Biochemist: Which surface of the target does this nanobody cover?

Structural biologist: It covers a patch of helices and neighbouring loops, mixing hydrophobic and charged side chains, on the N-terminal region of cytochrome c oxidase assembly protein PET191 from Cyclophyllidea. Every structure and binding effect we discuss is computed, not measured.

Biochemist: The target sequence is: MFDSKYRGICEDQKVELLLCLLKSDCCQKLRKIPRDCLKEENFPRECTIARHNFDRCRAEIVSTPCTLFP

The starting binder is: QVQLQESGGGLVQAGESLRLSCAASGGISSISAMGWFRQAPGKEREFVASIYLRYGITYAMDFVKGRFTISRDNSKNTLYLQMNSLKPEDTAVYYCAASTDVLLQGKDDEDDYWGQGTQVTVSS

The predicted pose of the binder on its target:
Amino acid sequence: MFDSKYRGICEDQKVELLLCLLKSDCCQKLRKIPRDCLKEENFPRECTIARHNFDRCRAEIVSTPCTLFP
Amino acid sequence: QVQLQESGGGLVQAGESLRLSCAASGGISSISAMGWFRQAPGKEREFVASIYLRYGITYAMDFVKGRFTISRDNSKNTLYLQMNSLKPEDTAVYYCAASTDVLLQGKDDEDDYWGQGTQVTVSS
Repeated sequence: MFDSKYRGICEDQKVELLLCLLKSDCCQKLRKIPRDCLKEENFPRECTIARHNFDRCRAEIVSTPCTLFP
Repeated sequence: QVQLQESGGGLVQAGESLRLSCAASGGISSISAMGWFRQAPGKEREFVASIYLRYGITYAMDFVKGRFTISRDNSKNTLYLQMNSLKPEDTAVYYCAASTDVLLQGKDDEDDYWGQGTQVTVSS
């Protein structure tokens, strides 16, 4: 059906952040899409670690994180 | 280019079921996620459920959890939304969507693909 072999940069961190946003009150009670919940005024506090991990992954081209990529 | 075609909408009574279909064609190999959104008159479009193709992981919003099930048929390149125990508040136009980047869905219109929508009306 759909090809599942495509992989993007930082995709695991991106999926973790997405799932956190989807569970949050921003998506669940306010019924916003995840993109809108990434805005500072809407960002769910419980997703701060997932966002940090995603941002760190994207920022670390010049340093090799020991746990983020093989 | 990805083309999405929804079908299966209609008028039903509260408590009944419908199954929506979304047939995908074109350059679907670049798609990382697909999902369902809905928009009632005078309201903002809202997310309903999605599937992440890399892992086959599904997710549904709490307001439909236990009632709606998202699934796929690999042989037909078709996404389904099984809607059970329908309520009048489920009345909306339901859209199928596909994206190359699930976090940026809707940010760059060129990376998001949408169907034309199918009307679901639930009467009491």

Numbering runs sequentially along each chain, not by an antibody scheme. Do the binder substitutions M34I, Y52F, L103F and D111A disrupt association?

Structural biologist: No, they are predicted to promote it, and this design becomes the current lead. The starting binder has no reliable placement, but now I34 in CDR1 rests against target F2, and F52 in CDR2 against target L18. In CDR3, F103 only grazes target P34 and R35, and A111 makes no lasting contact. Hydrophobic matching plausibly helps, though no single substitution can take the credit.

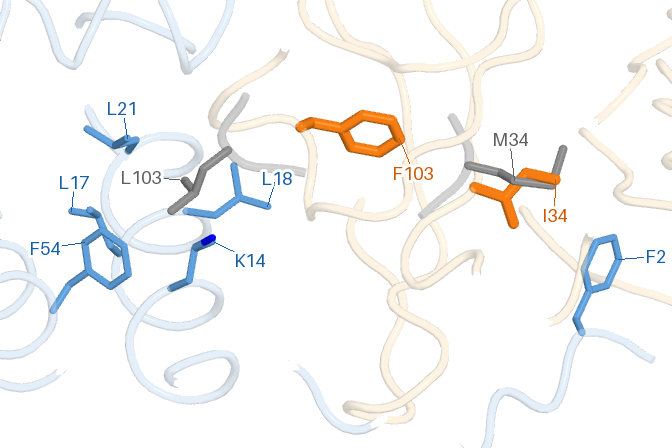
L103F and M34I, with old side chains gray, new ones orange, and target residues including F2, K14 and L18 blue. The close-ups each come from a single predicted structure, whose polar contacts are dashed; the description keeps to bonds found in a majority of the models.

Biochemist: What is the verdict on adding S29V and D101M: tighter, looser or the same?

Structural biologist: Much looser, by prediction. In the current lead, binder S29 in CDR1 makes a backbone hydrogen bond to target S4, and D101 in CDR3 forms a salt bridge with target K14. The variant cannot be placed reliably. Methionine cannot replace that charge pairing, which may contribute.

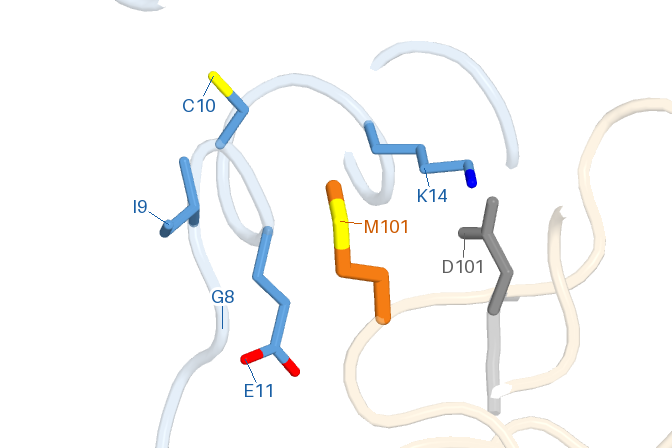
D101M beside target G8, I9, E11 and K14.

Biochemist: Imagine the current lead with F52L, L53A, Y55F and V102T. How does its affinity compare?

Structural biologist: Predicted affinity is roughly unchanged, so the lead stays. Binder L52 keeps target L18 and adds L19, while A53 only brushes target F2, where leucine packs. Binder Y55 lies against target D12 and V15 and hydrogen-bonds to E16, whereas F55 merely grazes R7. In CDR3, T102 keeps target K14 but loses L18. Elsewhere, binder I34 gains target M1 and binder I57 loses L19, so gains may offset losses.

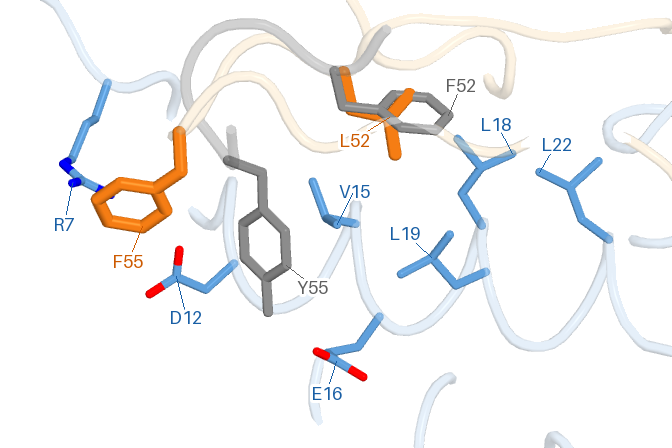
Y55F and F52L near target D12, V15, E16, L18 and L19.

Biochemist: Does it bind better with L53F and L104A?

Structural biologist: No, modelled binding is about the same, and neither is kept. Binder F53 meets target F2 as leucine does. L104 in CDR3 reaches target K14, L17, L18, P34 and L38, while alanine retains only L18. That costs surprisingly little, perhaps because other contacts rearrange: binder R54 switches its salt bridge from target E11 to D12, and binder D112 gains one with R35.

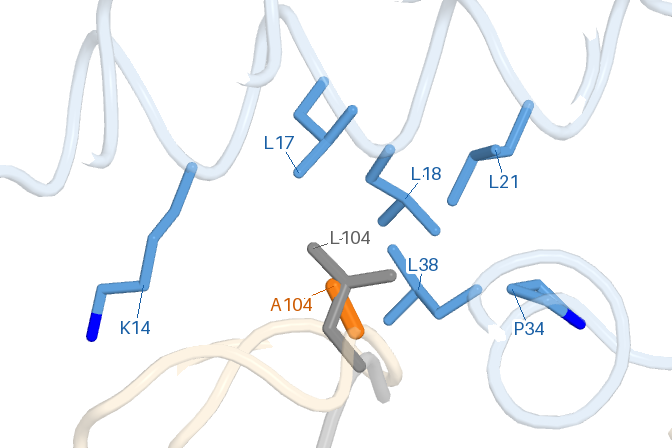
L104A among target K14, L17, L18, P34 and L38.

Biochemist: Is the design with I31L and F52Y a stronger binder or a weaker one?

Structural biologist: A weaker one, as predicted, with no dependable pose. Binder I31 in CDR1 has no steady contact in the current lead, while F52 sits against target L18. A hydroxyl may be unwelcome beside that leucine, although the two effects are not separated.

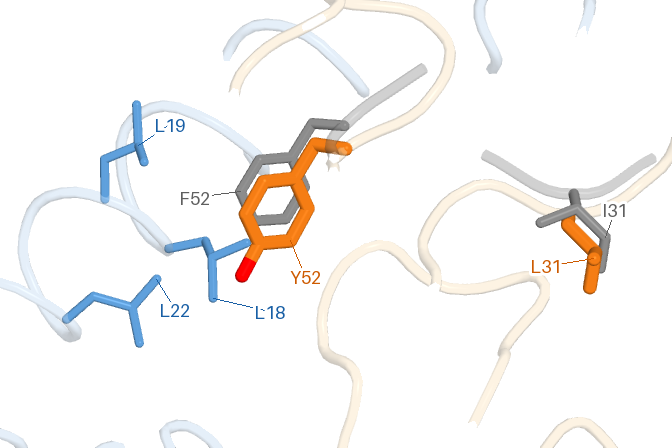
F52Y and I31L, shown with target L18, L19 and L22.

Biochemist: Does Y59L alone disrupt association?

Structural biologist: Yes, predicted association weakens. Binder Y59 in CDR2 lies across target L19, L22 and K23 and hydrogen-bonds to Q28. With leucine, no clear binding mode emerges. It is still hydrophobic, so the broad ring, its hydroxyl or both probably matter.

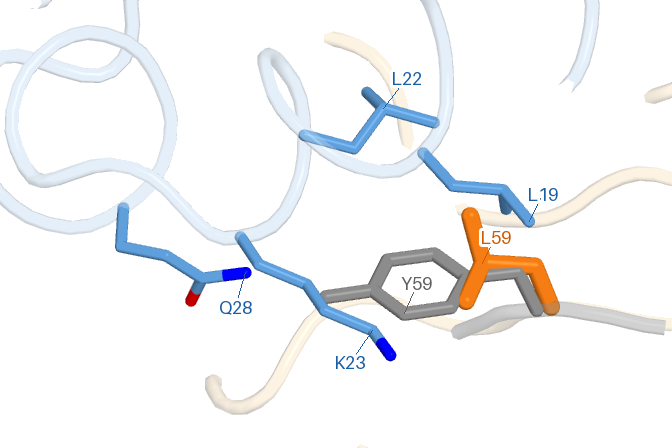
Y59L beside target L19, L22, K23 and Q28.

Biochemist: Tighter, looser or the same with I57R, Y59I, V102I and F103Y?

Structural biologist: Looser in the prediction, and the placement becomes uncertain. In the current lead, binder I57 touches target L19, V102 touches K14 and L18, and F103 skims P34 and R35. Putting a charge beside a leucine could hurt, and losing binder Y59 is already a suspect.

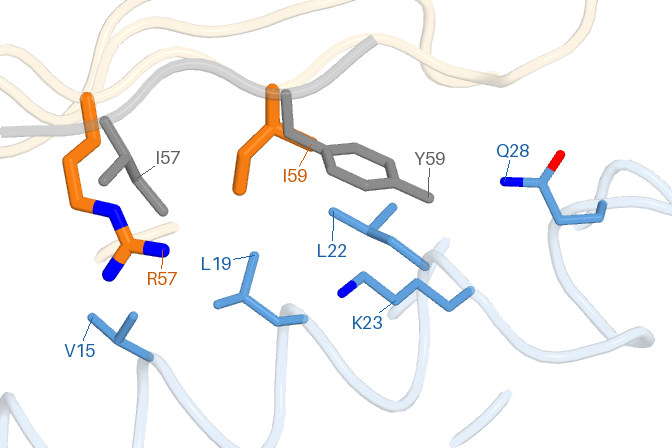
Y59I and I57R near target V15, L19, L22 and Q28.

Biochemist: Suppose the only change is L53R. How does affinity compare?

Structural biologist: Predicted affinity is higher, and this becomes the current lead. Leucine at this CDR2 position contacts target F2; arginine keeps that and extends to Y6 and E11. Its long stem can lie against aromatic rings, and its positive tip probably suits the nearby glutamate. Binder I31 and I51 also gain target F2, and I34 gains M1, although binder R54 gives up its salt bridge with E11.

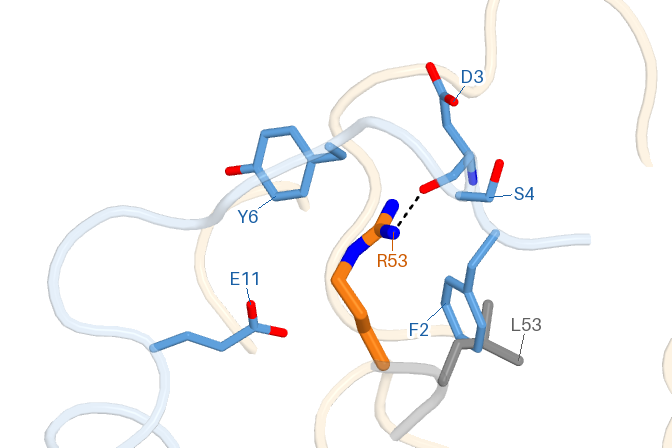
L53R beside target F2, Y6 and E11.

Biochemist: Does that lead bind better with R54K?

Structural biologist: No, it is predicted to bind far worse. Binder R54 in CDR2 packs against target D12 and V15, forms a salt bridge with D12 and makes a backbone hydrogen bond to E11. Lysine keeps only the salt bridge. The binder shifts, and its I28, I31 and I34 lose contacts with target M1 and F2. Charge alone seems insufficient here, so arginine's reach and flat head may matter.

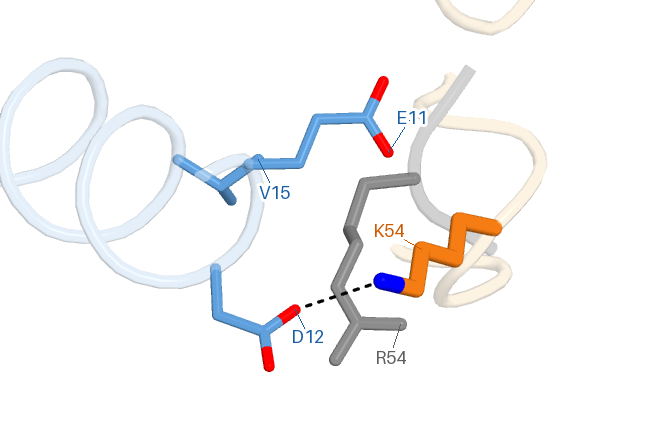
R54K beside target E11, D12 and V15.

Biochemist: Stronger or weaker with I31T, S32R, Y59L and G106D?

Structural biologist: Much weaker, by computation, with no trustworthy pose. In the current lead, binder I31 rests on target F2, S32 grazes F2 and E11, and G106 in CDR3 grazes R35. Y59L is unfavorable by itself in the earlier lead, and a more polar residue at 31 may add to the damage.

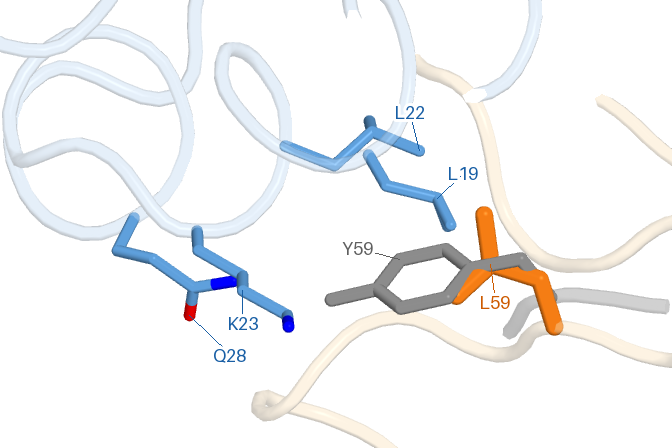
Y59L with target L19, L22, K23 and Q28.

Biochemist: Does F52R disrupt association?

Structural biologist: Yes, severely, according to the prediction. The binder loses a defined placement when the ring against target L18 gives way to arginine. The likely problem is a charge on a hydrophobic patch, quite unlike the mixed surroundings of neighbouring position 53.

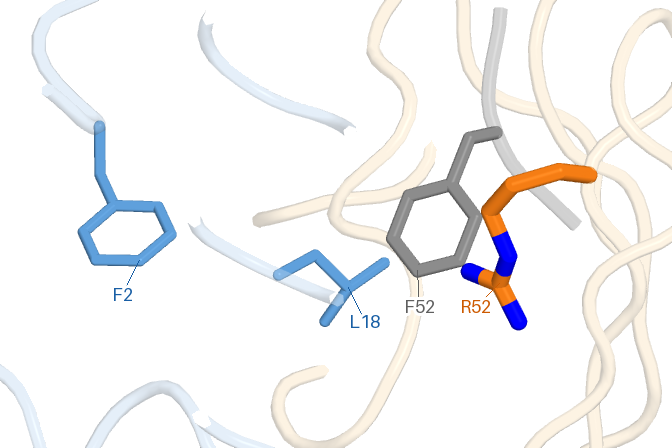
F52R near target F2 and L18.

Biochemist: What is your verdict on F52Y with Y59F?

Structural biologist: Much looser predicted binding, without a reliable pose. The binder gains a hydroxyl beside target L18 and loses the one that can hydrogen-bond to target Q28. Either could be responsible, but keeping both rings evidently does not suffice.

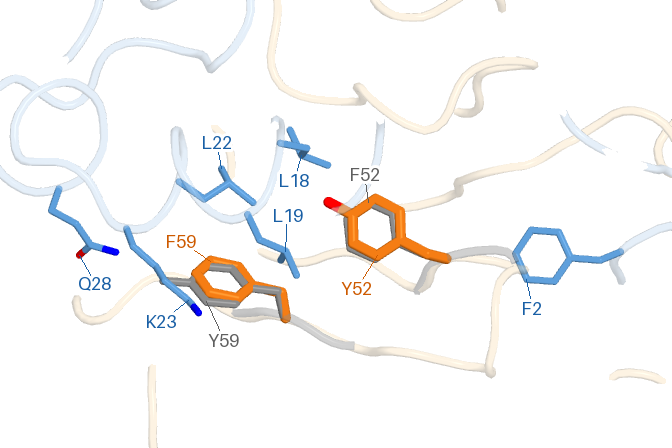
Y59F and F52Y laid onto the earlier design's pose, near target L18, L19, L22 and Q28.

Biochemist: Picture the current lead with I31K and D101W. Where does its affinity stand?

Structural biologist: It is expected to be far lower, and the binder finds no convincing position. Lysine brings charge to the hydrophobic contact with target F2, while tryptophan removes the acid paired with target K14. Both look like chemical mismatches, though their shares are unknown.

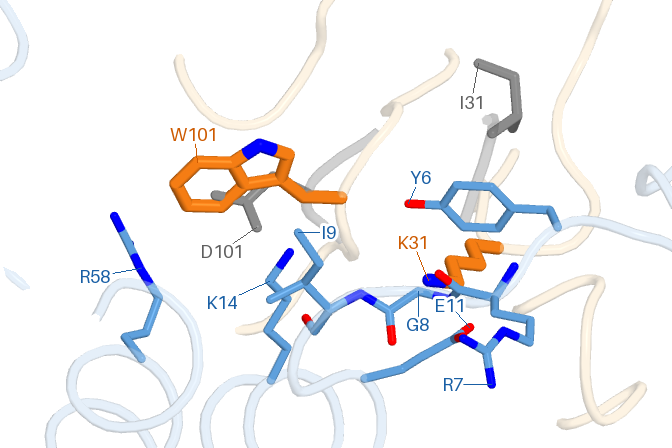
D101W and I31K laid onto the earlier design's pose, near target Y6, R7, E11 and K14.

Biochemist: Is binding better with A33G, R54K, L104P and D109Q?

Structural biologist: No, far worse in the model. Binder position 33 grazes target F2 either way. K54 holds target D12 but loses V15 and the backbone bond to E11. P104 gives up target L17, L18, P34 and L38 and only brushes R35, while Q109 turns a glancing contact with R35 into a backbone hydrogen bond. R54K could explain much of the loss, given its effect alone.

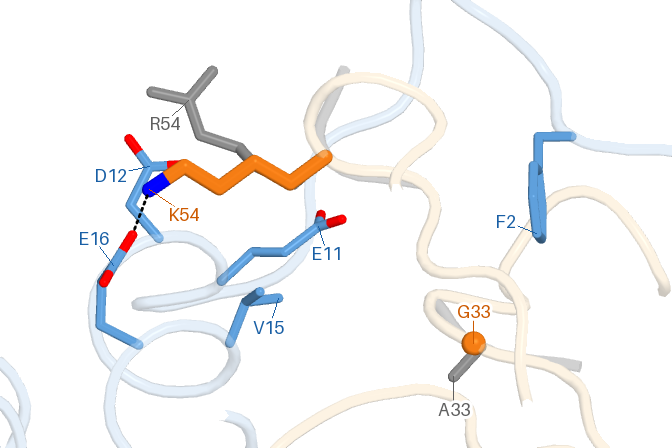
R54K and A33G near target F2, E11, D12 and V15.

Biochemist: Do F52Y, R53W, R54K and K107S make a stronger binder or a weaker one?

Structural biologist: A far weaker one, by prediction, with no settled pose. These alter the CDR2 stretch that meets target L18, F2, Y6, E11 and D12, along with binder K107 in CDR3, which has a backbone hydrogen bond to target R35. With R54K present, we cannot tell what the others cost.

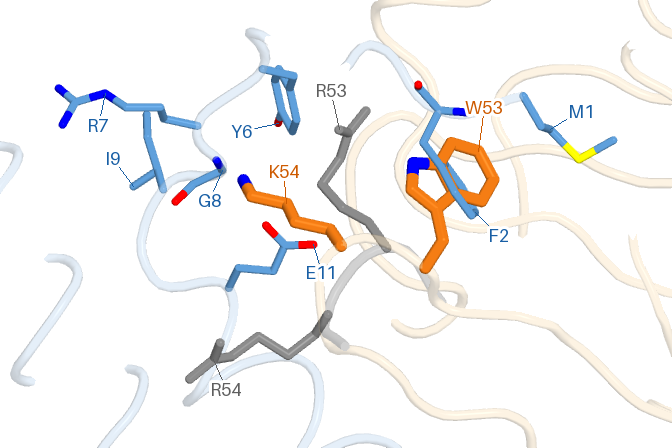
R54K and R53W laid onto the earlier design's pose, near target F2, Y6, R7 and E11.

Biochemist: Does I31M disrupt association?

Structural biologist: Yes, computed association is weaker. Binder I31 sits against target F2, but methionine finds no steady partner. Binder I28 and I34 also lose target M1, and I51 loses F2, despite new hydrogen bonds elsewhere to target D12 and R7. Branched isoleucine may brace this cluster better than flexible methionine.

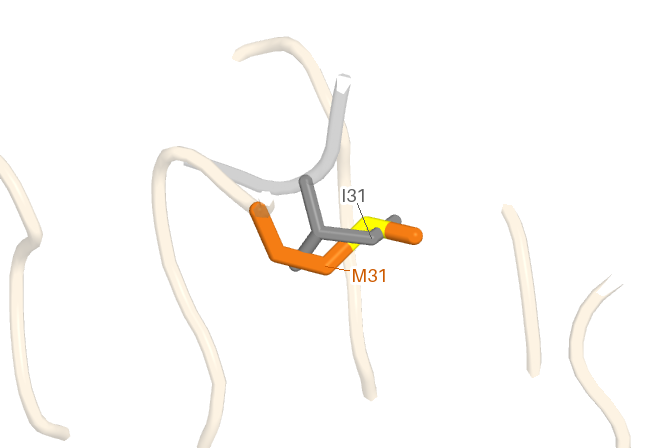
I31M with the old binder laid onto the new pose and no target residue close enough to draw.

Biochemist: Tighter, looser or the same with D101E and D109V?

Structural biologist: Tighter, by prediction, so both are kept. Binder E101 preserves the salt bridge with target K14 and touches G8, though it comes near the like-charged E11. Position 109 trades a light touch on target R35 for one on T64. The pose shifts: binder F103 gains target I9, and binder E110 forms salt bridges with K14 and R58, while binder N74 loses M1. The benefit may come from this rearrangement, and neither substitution is isolated.

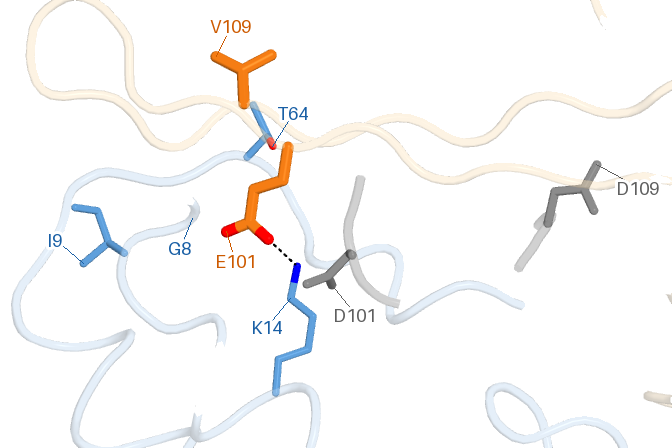
D101E and D109V with the old binder laid onto the new pose, near target G8, I9, K14 and T64.

Biochemist: Which design comes out best overall?

Structural biologist: That one, carrying M34I, Y52F, L53R, D101E, L103F, D109V and D111A. It is predicted to bind far better than the start, with moderate confidence in its interface. Its sequence is: QVQLQESGGGLVQAGESLRLSCAASGGISSISAIGWFRQAPGKEREFVASIFRRYGITYAMDFVKGRFTISRDNSKNTLYLQMNSLKPEDTAVYYCAASTEVFLQGKDVEADYWGQGTQVTVSS

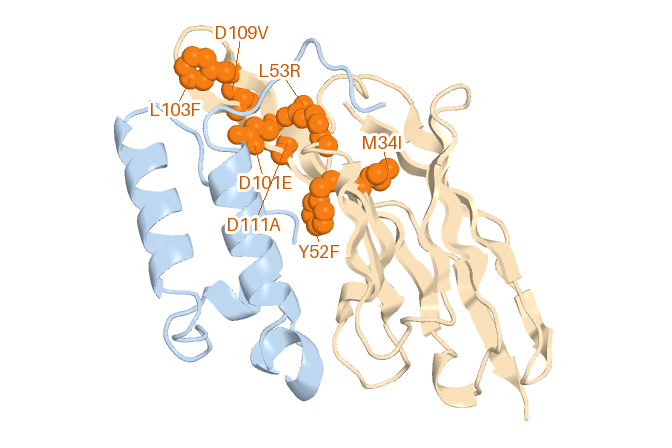
The whole final complex, with the target pale blue, the binder pale orange and side chains that differ from the start as orange spheres.

Biochemist: So what does this target want from a binder?

Structural biologist: The predictions favor hydrophobic cover for target M1 and F2, supplied by binder isoleucines 28, 31, 34 and 51. In CDR2 they favor a nonpolar residue at 52 against target L18, arginines at 53 and 54 facing target E11 and D12, and tyrosine at 59 spanning target L19, L22, K23 and Q28. In CDR3 they favor acids: binder E101, D108, E110 and D112 pair with target K14, R58 and R35. The binder's framework aromatics F37, F47 and W114 cover target F69 and P70, though no substitution probes them.

The predictions argue against arginine at binder position 52, lysine at 54, leucine at 59 and methionine at 31. Tyrosine at 52 and losing the acid at 101 also look unfavorable, although that evidence comes only from combined substitutions.